# Mutating a nanobody against RNA polymerase subunit Rpo5

A leucine sits at the end of a helix in our target, DNA-directed RNA polymerase subunit Rpo5, with a loop and strands completing the site. Our binder is a nanobody. All structures are computed, and every verdict on binding comes from a prediction, not a measurement.

Target: MTRLDISRHVLVSTHILLTKEEAEKVMKELGVTPDDLPKITTRDPMVKYLKAKRGDLIKLVRNSPTAGQSVSYRVVV

Starting nanobody: QVQLVETGGGLVQPGGSLRLSCTASGFDGAIEFMTWYRQAPGKQRELVAVIIVRNDKTNYTDSVRGRFTISRDNTKNMVYLQMNSLKPEDTAVYYCNVNFHTSWGQGTQVTVSS

Modelled complex:
């Protein structure tokens, strides 16, 4: 299984590696550069799991069935 | 439980100003983005402004750039929208959000009319 099986765990964030095109769209919409966004290092277990490289953008989706969904982003460094 | 409370709307003449306030509470995790949206009757909700909490960088939709200013209070999870040079086209219900959350407050009505 190439991702965490978290379907039963409502408070765990889902980490999504964005394509280059998706990352560019997000940054254009927000009006930001990678330097403006929070960072995650290549040593992080989720970066290793996703096989993300320096410069990639990871979308974090936090889900709660009762409280809804929120989003944050990380740039791999 | 996430709660978003918008205040400060009202009726104003063209060219006037209003300052909106938003309080976010019950949020799980760090707030990284604060936003304002608006929804005019019969239209989809649109992003108006964003502030990046990490460095206070801001961005705006083109129609409000130079007239509206988003700001925040570091210590209170509050976000503000200063609206100057208001136009009838700015008439809408305004909503704040944090971290692009799927929950919404009731919003605050802004009406710009002579």

Numbering runs sequentially along each chain, not by an antibody scheme. Each variant is made from the best design so far and compared with it.

## H101V

In CDR3, the binder's His101 hydrogen-bonds to the backbone of target Ala67 and packs against Gly68, Gln69 and Ser70. Is a colleague right to expect poorer binding from H101V?

Result: No, predicted binding is comparable. Valine keeps only the Ser70 contact, so histidine's others seem dispensable. The starting design stays.

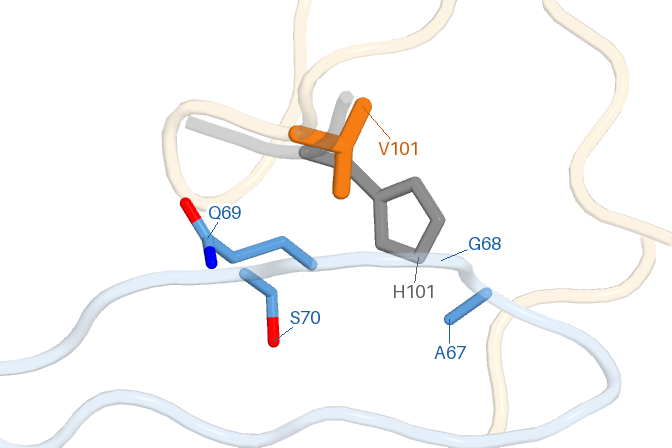
H101V near target Ala67, Gly68, Gln69 and Ser70, with the old side chain gray, the new orange and target residues blue. Dashes in these pictures mark polar contacts in a single prediction; a bond that most other predictions lack is treated as absent in the text.

## A30D

The binder's Ala30, in CDR1, has no steady target contact. Does A30D help or hurt?

Result: Neither, by prediction, and it is set aside. Aspartate also finds no lasting partner, which probably leaves its charge irrelevant.

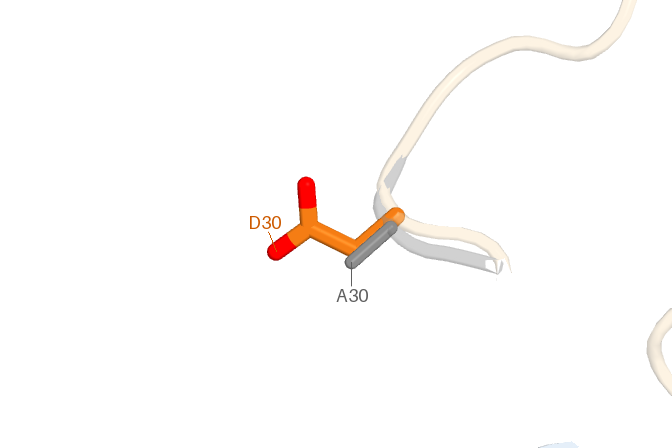
A30D, with no target residue close enough to draw.

## R54N/F100I

In CDR2, Arg54 hydrogen-bonds to the backbone of target Asp35 and rests on Pro38, close to the like-charged Lys39. CDR3's Phe100 packs against target Leu30 and Val71. Can you say whether the binder attaches better after R54N/F100I?

Result: No, it is predicted to attach less well, so both are dropped. Asn54 has no steady contact, Ile100 keeps only Leu30, and binder Phe33 loses target Leu37. Either mutation could be responsible.

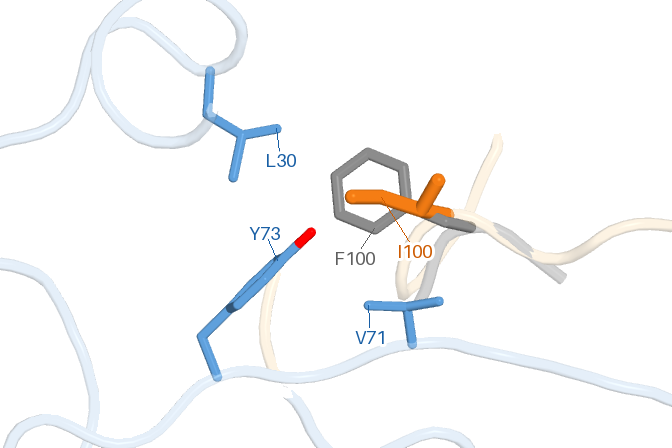
F100I with target Leu30, Val71 and Tyr73.

## E32K

CDR1's Glu32 forms a salt bridge with target Arg74. How would E32K change the interaction?

Result: It would greatly weaken it, the prediction says, and no reliable pose emerges. Lysine presumably turns attraction to Arg74 into repulsion. Glutamate stays.

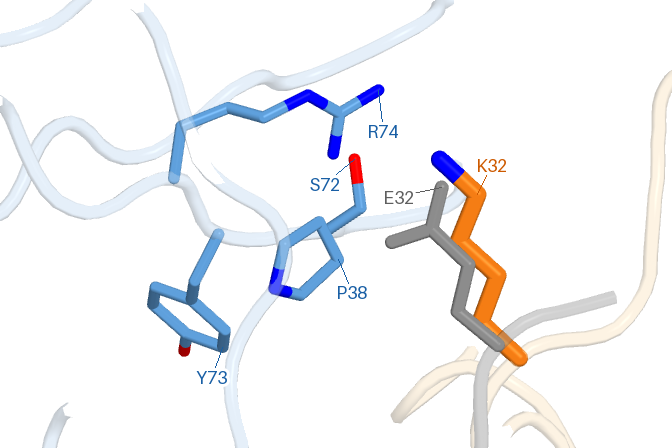
E32K with target Pro38, Ser72, Tyr73 and Arg74.

## F27W/N59D

CDR1's Phe27 packs against target Ser70. CDR2's Asn59 lies against target Leu30 and Gly31, hydrogen-bonding to the Leu30 backbone. Does F27W/N59D make a weaker binder?

Result: Yes, far weaker in the model, and we discard it. Trp27 still meets Ser70, but Asp59 retains only Gly31. Aspartate cannot donate a hydrogen bond to a backbone carbonyl, a plausible cost, though tryptophan's bulk may also matter.

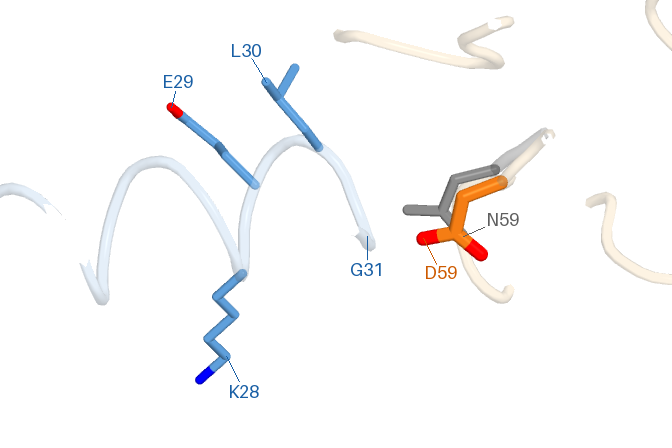
N59D with target Lys28, Glu29, Leu30 and Gly31.

## F100G/T102D

In CDR3, Phe100 covers target Leu30 and Val71, while Thr102 packs against target Gln69 and hydrogen-bonds to its backbone. Suppose a colleague expects F100G/T102D to bind more poorly. Do you agree?

Result: It is predicted to bind more strongly, and becomes the best design so far. The pose shifts: Gly100 only grazes its former partners, and Asp102 brushes target Lys59. In the binder's framework, Tyr37 now hydrogen-bonds to the backbone of target Glu29, and Leu47 meets target Leu30. Binder Glu32 gains target Pro38, while some CDR2 contacts disappear. Removing the ring may let the nanobody reseat itself, but neither mutation can be credited alone.

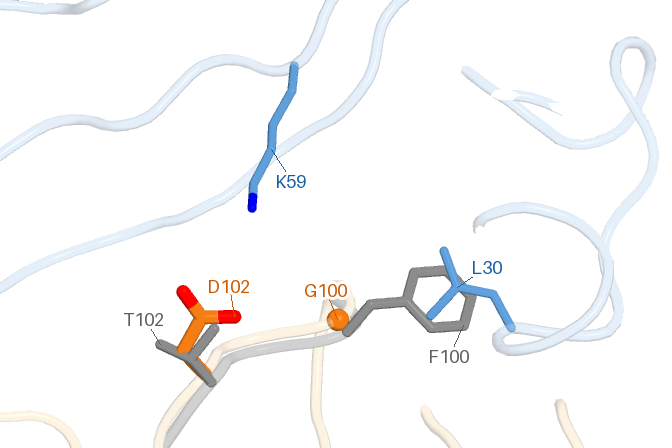
F100G/T102D with target Leu30 and Lys59, the old binder laid onto the new pose.

## F27Y

Binder Phe27 now only skims target Ala67 and Gln69. Does F27Y help or hurt?

Result: Neither, in predicted binding. Tyrosine packs against target Ser70 and hydrogen-bonds to the Val71 backbone, yet these contacts bring no clear gain. We keep phenylalanine.

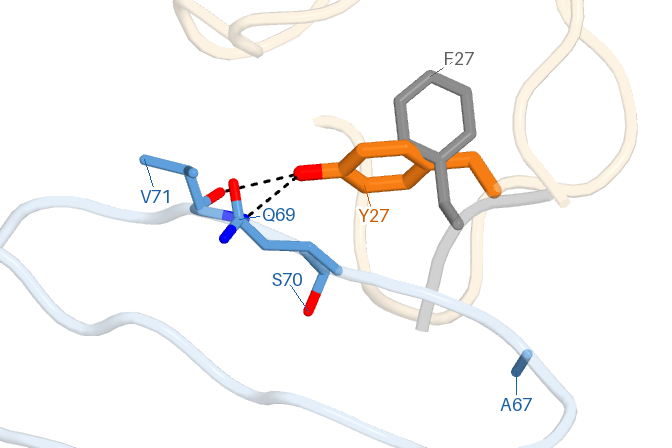
F27Y with target Ala67, Gln69, Ser70 and Val71.

## K57D/N99F

CDR2's Lys57 lies against target Asp36 in a salt bridge, and CDR3's Asn99 hydrogen-bonds to the backbone of target Val71. Would you say the binder attaches better after K57D/N99F?

Result: No, predicted attachment is far poorer, with no trustworthy pose, so both are dropped. Asp57 would face a like charge, and Phe99 puts a bulky ring in place of a small polar group. Either could do the damage.

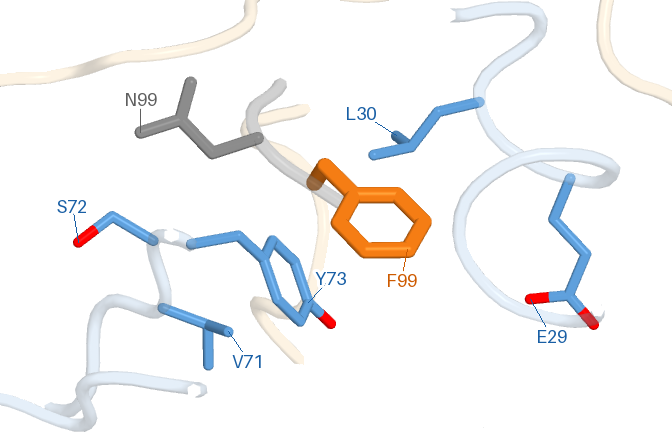
N99F with target Glu29, Leu30, Val71, Ser72 and Tyr73.

## D28Y

CDR1's Asp28 forms a salt bridge with target Arg62, touches Ser64 and Ala67, and makes a backbone hydrogen bond to Ser70. How would D28Y change the interaction?

Result: By prediction, it likely wouldn't, so aspartate stays. Tyrosine keeps the backbone bond and spreads over target Leu11 and Ala67 through Ser70. That packing may offset the lost salt bridge.

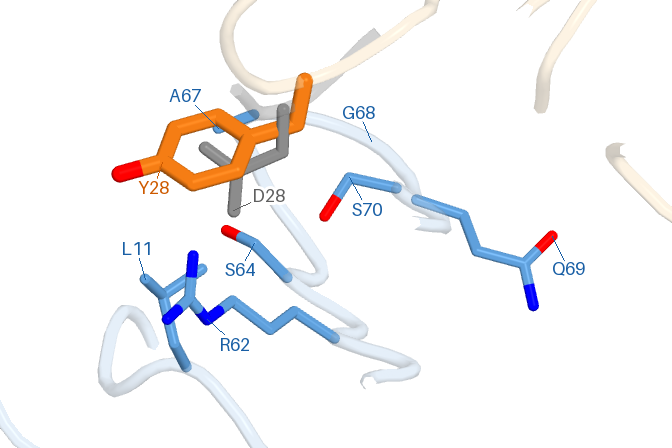
D28Y with target Leu11, Arg62, Ser64 and Ala67 through Ser70.

## V50T

CDR2's Val50 packs against target Gly31. Does V50T make a weaker binder?

Result: No, a stronger one by prediction, and we carry it forward. Threonine keeps the Gly31 contact and adds a hydrogen bond to the backbone of target Leu30. Carbonyls at a helix end often lack partners, so a hydroxyl on a valine-shaped side chain probably suits this spot.

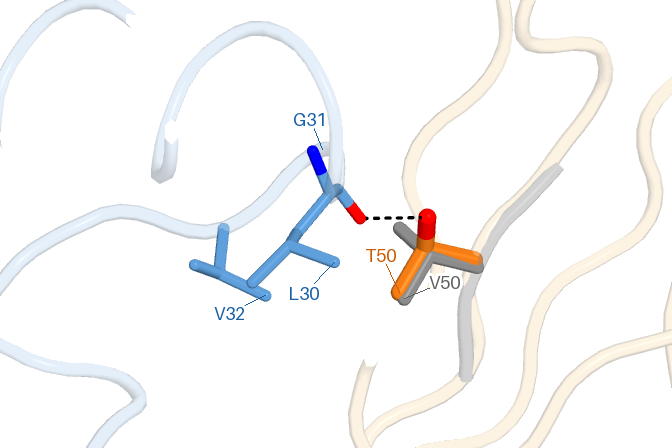
V50T with target Leu30, Gly31 and Val32.

## T50G/K57F

Binder Thr50 holds the target at Leu30 and Gly31, and binder Lys57 pairs with target Asp36. Is a colleague right that T50G/K57F should bind more poorly?

Result: Yes, predicted binding is much poorer, and the nanobody cannot be placed with confidence. Losing the hydroxyl and the positive charge probably removes two polar anchors, whose shares we cannot separate. Both original residues stay.

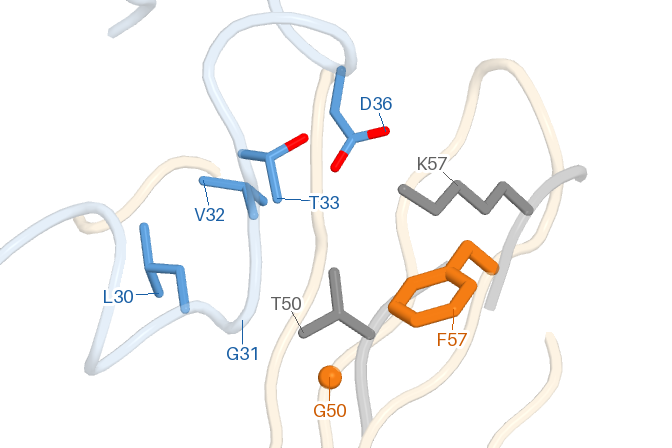
T50G/K57F with target Leu30, Gly31, Val32, Thr33 and Asp36.

## F27Y/H101V

Binder Phe27 makes glancing contact with target Gln69, and binder His101 packs against it. Does F27Y/H101V help or hurt?

Result: It helps predicted binding, giving a new best design so far. Tyr27 meets target Ser70 and hydrogen-bonds to the Val71 backbone, Val101 packs against Val71, and binder Asp102 gains a backbone hydrogen bond to Gln69. Each mutation made little difference alone in earlier designs, so they may cooperate along this strand, or depend on the changes made since.

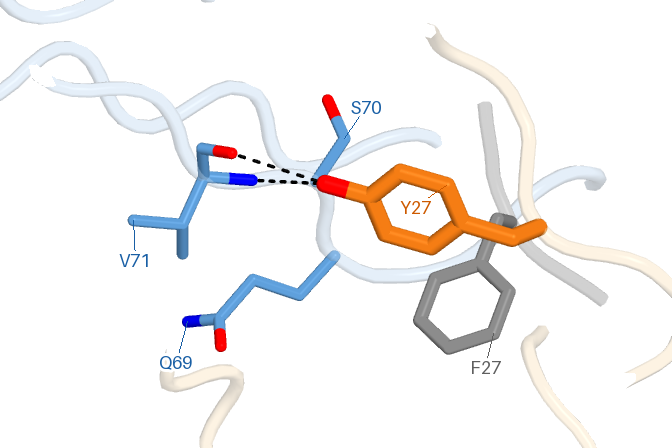
F27Y with target Gln69, Ser70 and Val71.

## D28F

Binder Asp28 holds target Arg62 through a salt bridge and a backbone hydrogen bond, and touches Ala67. Can you tell whether the binder attaches better after D28F?

Result: No, it is modelled to attach about as before, and aspartate remains. The ring lies against target Arg62, Ala67 and Ser70. As with tyrosine, packing seems to substitute for charge pairing.

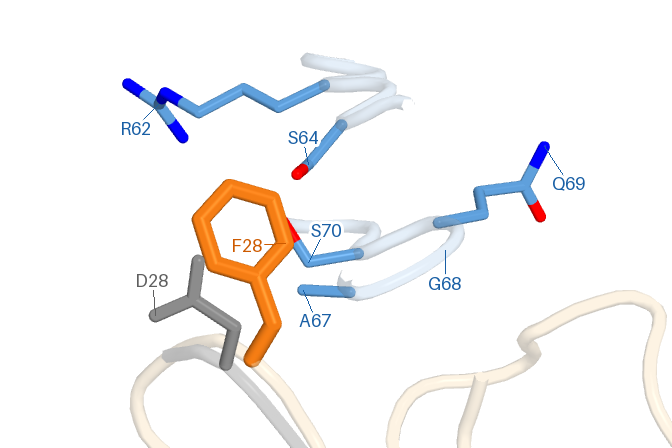
D28F with target Arg62, Ser64 and Ala67 through Ser70.

## Y27I/F33S

In CDR1, Tyr27 engages target Ser70 and Val71, while Phe33 sits against target Leu30, Val32, Leu37 and Tyr73. How would Y27I/F33S change the interaction?

Result: It would weaken it sharply in the model, leaving no dependable pose, so we reject it. Serine is probably too small and polar for that hydrophobic patch, though isoleucine also gives up tyrosine's hydrogen bond.

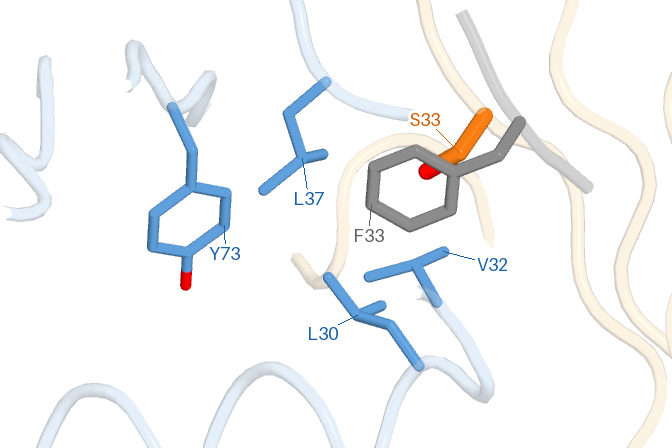
F33S with target Leu30, Val32, Leu37 and Tyr73.

## G100V

CDR3's Gly100 scarcely reaches target Leu30. Does G100V make a weaker binder?

Result: Yes, much weaker by prediction, so glycine stays. Valine packs against Leu30, and target Gln69 gains contacts, but binder Glu32 loses Pro38 and binder Thr50 loses Gly31. A side chain here may push the nanobody out of position, or restrict a backbone that needs glycine's freedom.

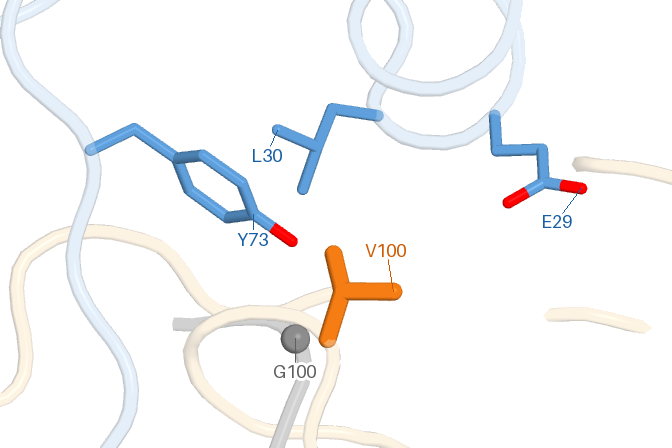
G100V with target Glu29, Leu30 and Tyr73.

## R54N

CDR2's Arg54 hydrogen-bonds to the backbone of target Asp35. Would you join a colleague in expecting poorer binding from R54N?

Result: Predicted binding is comparable, and arginine stays. Asparagine makes no steady contact, so the bond seems expendable. This points toward F100I as the cost in R54N/F100I, although the pose has since shifted.

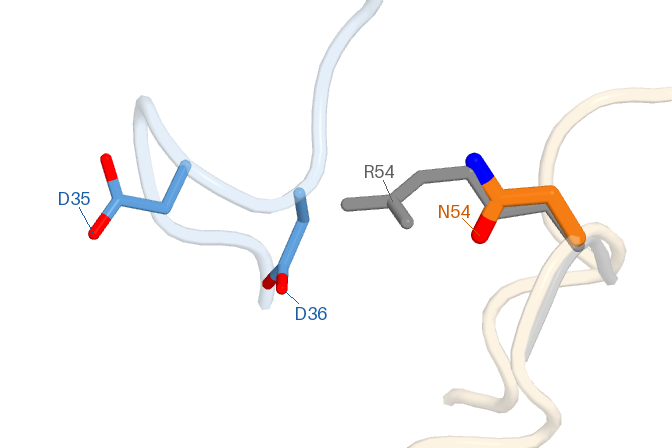
R54N with target Asp35 and Asp36.

## What Rpo5 wants from a binder

The best design overall carries F27Y/V50T/F100G/H101V/T102D. It has a confidently modelled interface and is predicted to bind far better than the starting nanobody.

Final nanobody: QVQLVETGGGLVQPGGSLRLSCTASGYDGAIEFMTWYRQAPGKQRELVATIIVRNDKTNYTDSVRGRFTISRDNTKNMVYLQMNSLKPEDTAVYYCNVNGVDSWGQGTQVTVSS

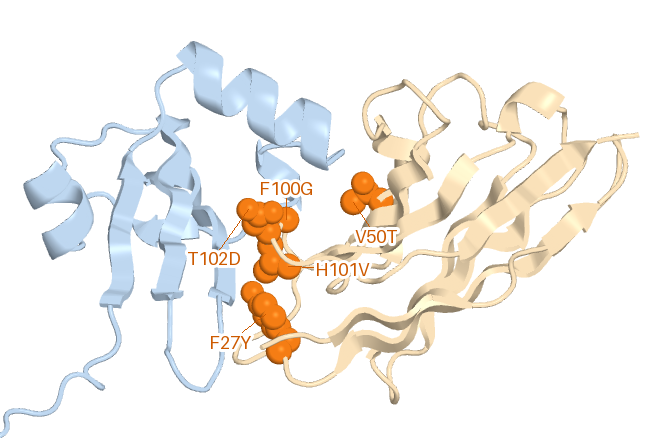
The final complex, target pale blue and binder pale orange, with side chains that differ from the start as orange spheres.

The predictions favor a hydrophobic center surrounded by polar contacts. Binder Phe33 covers target Leu30, Val32, Leu37 and Tyr73, while Thr50 offers a small hydrogen-bond donor to the Leu30 backbone. Along the target strand, Tyr27 and Val101 are favored together, and Asn99 bonds to the Val71 backbone.

They also favor an acid at binder position 32, facing target Arg74, and probably a base at 57, facing Asp36. The case for Phe33, Lys57 and Asn99 rests on double mutations, so it is less certain. Binder positions 28, 30 and 54 tolerate the single mutations tried.

Avoid like charges at the Arg74 and Asp36 salt bridges, and a small polar residue on the hydrophobic patch. Resist filling binder position 100, where the predictions favor glycine in the final pose even though valine packs more against the target.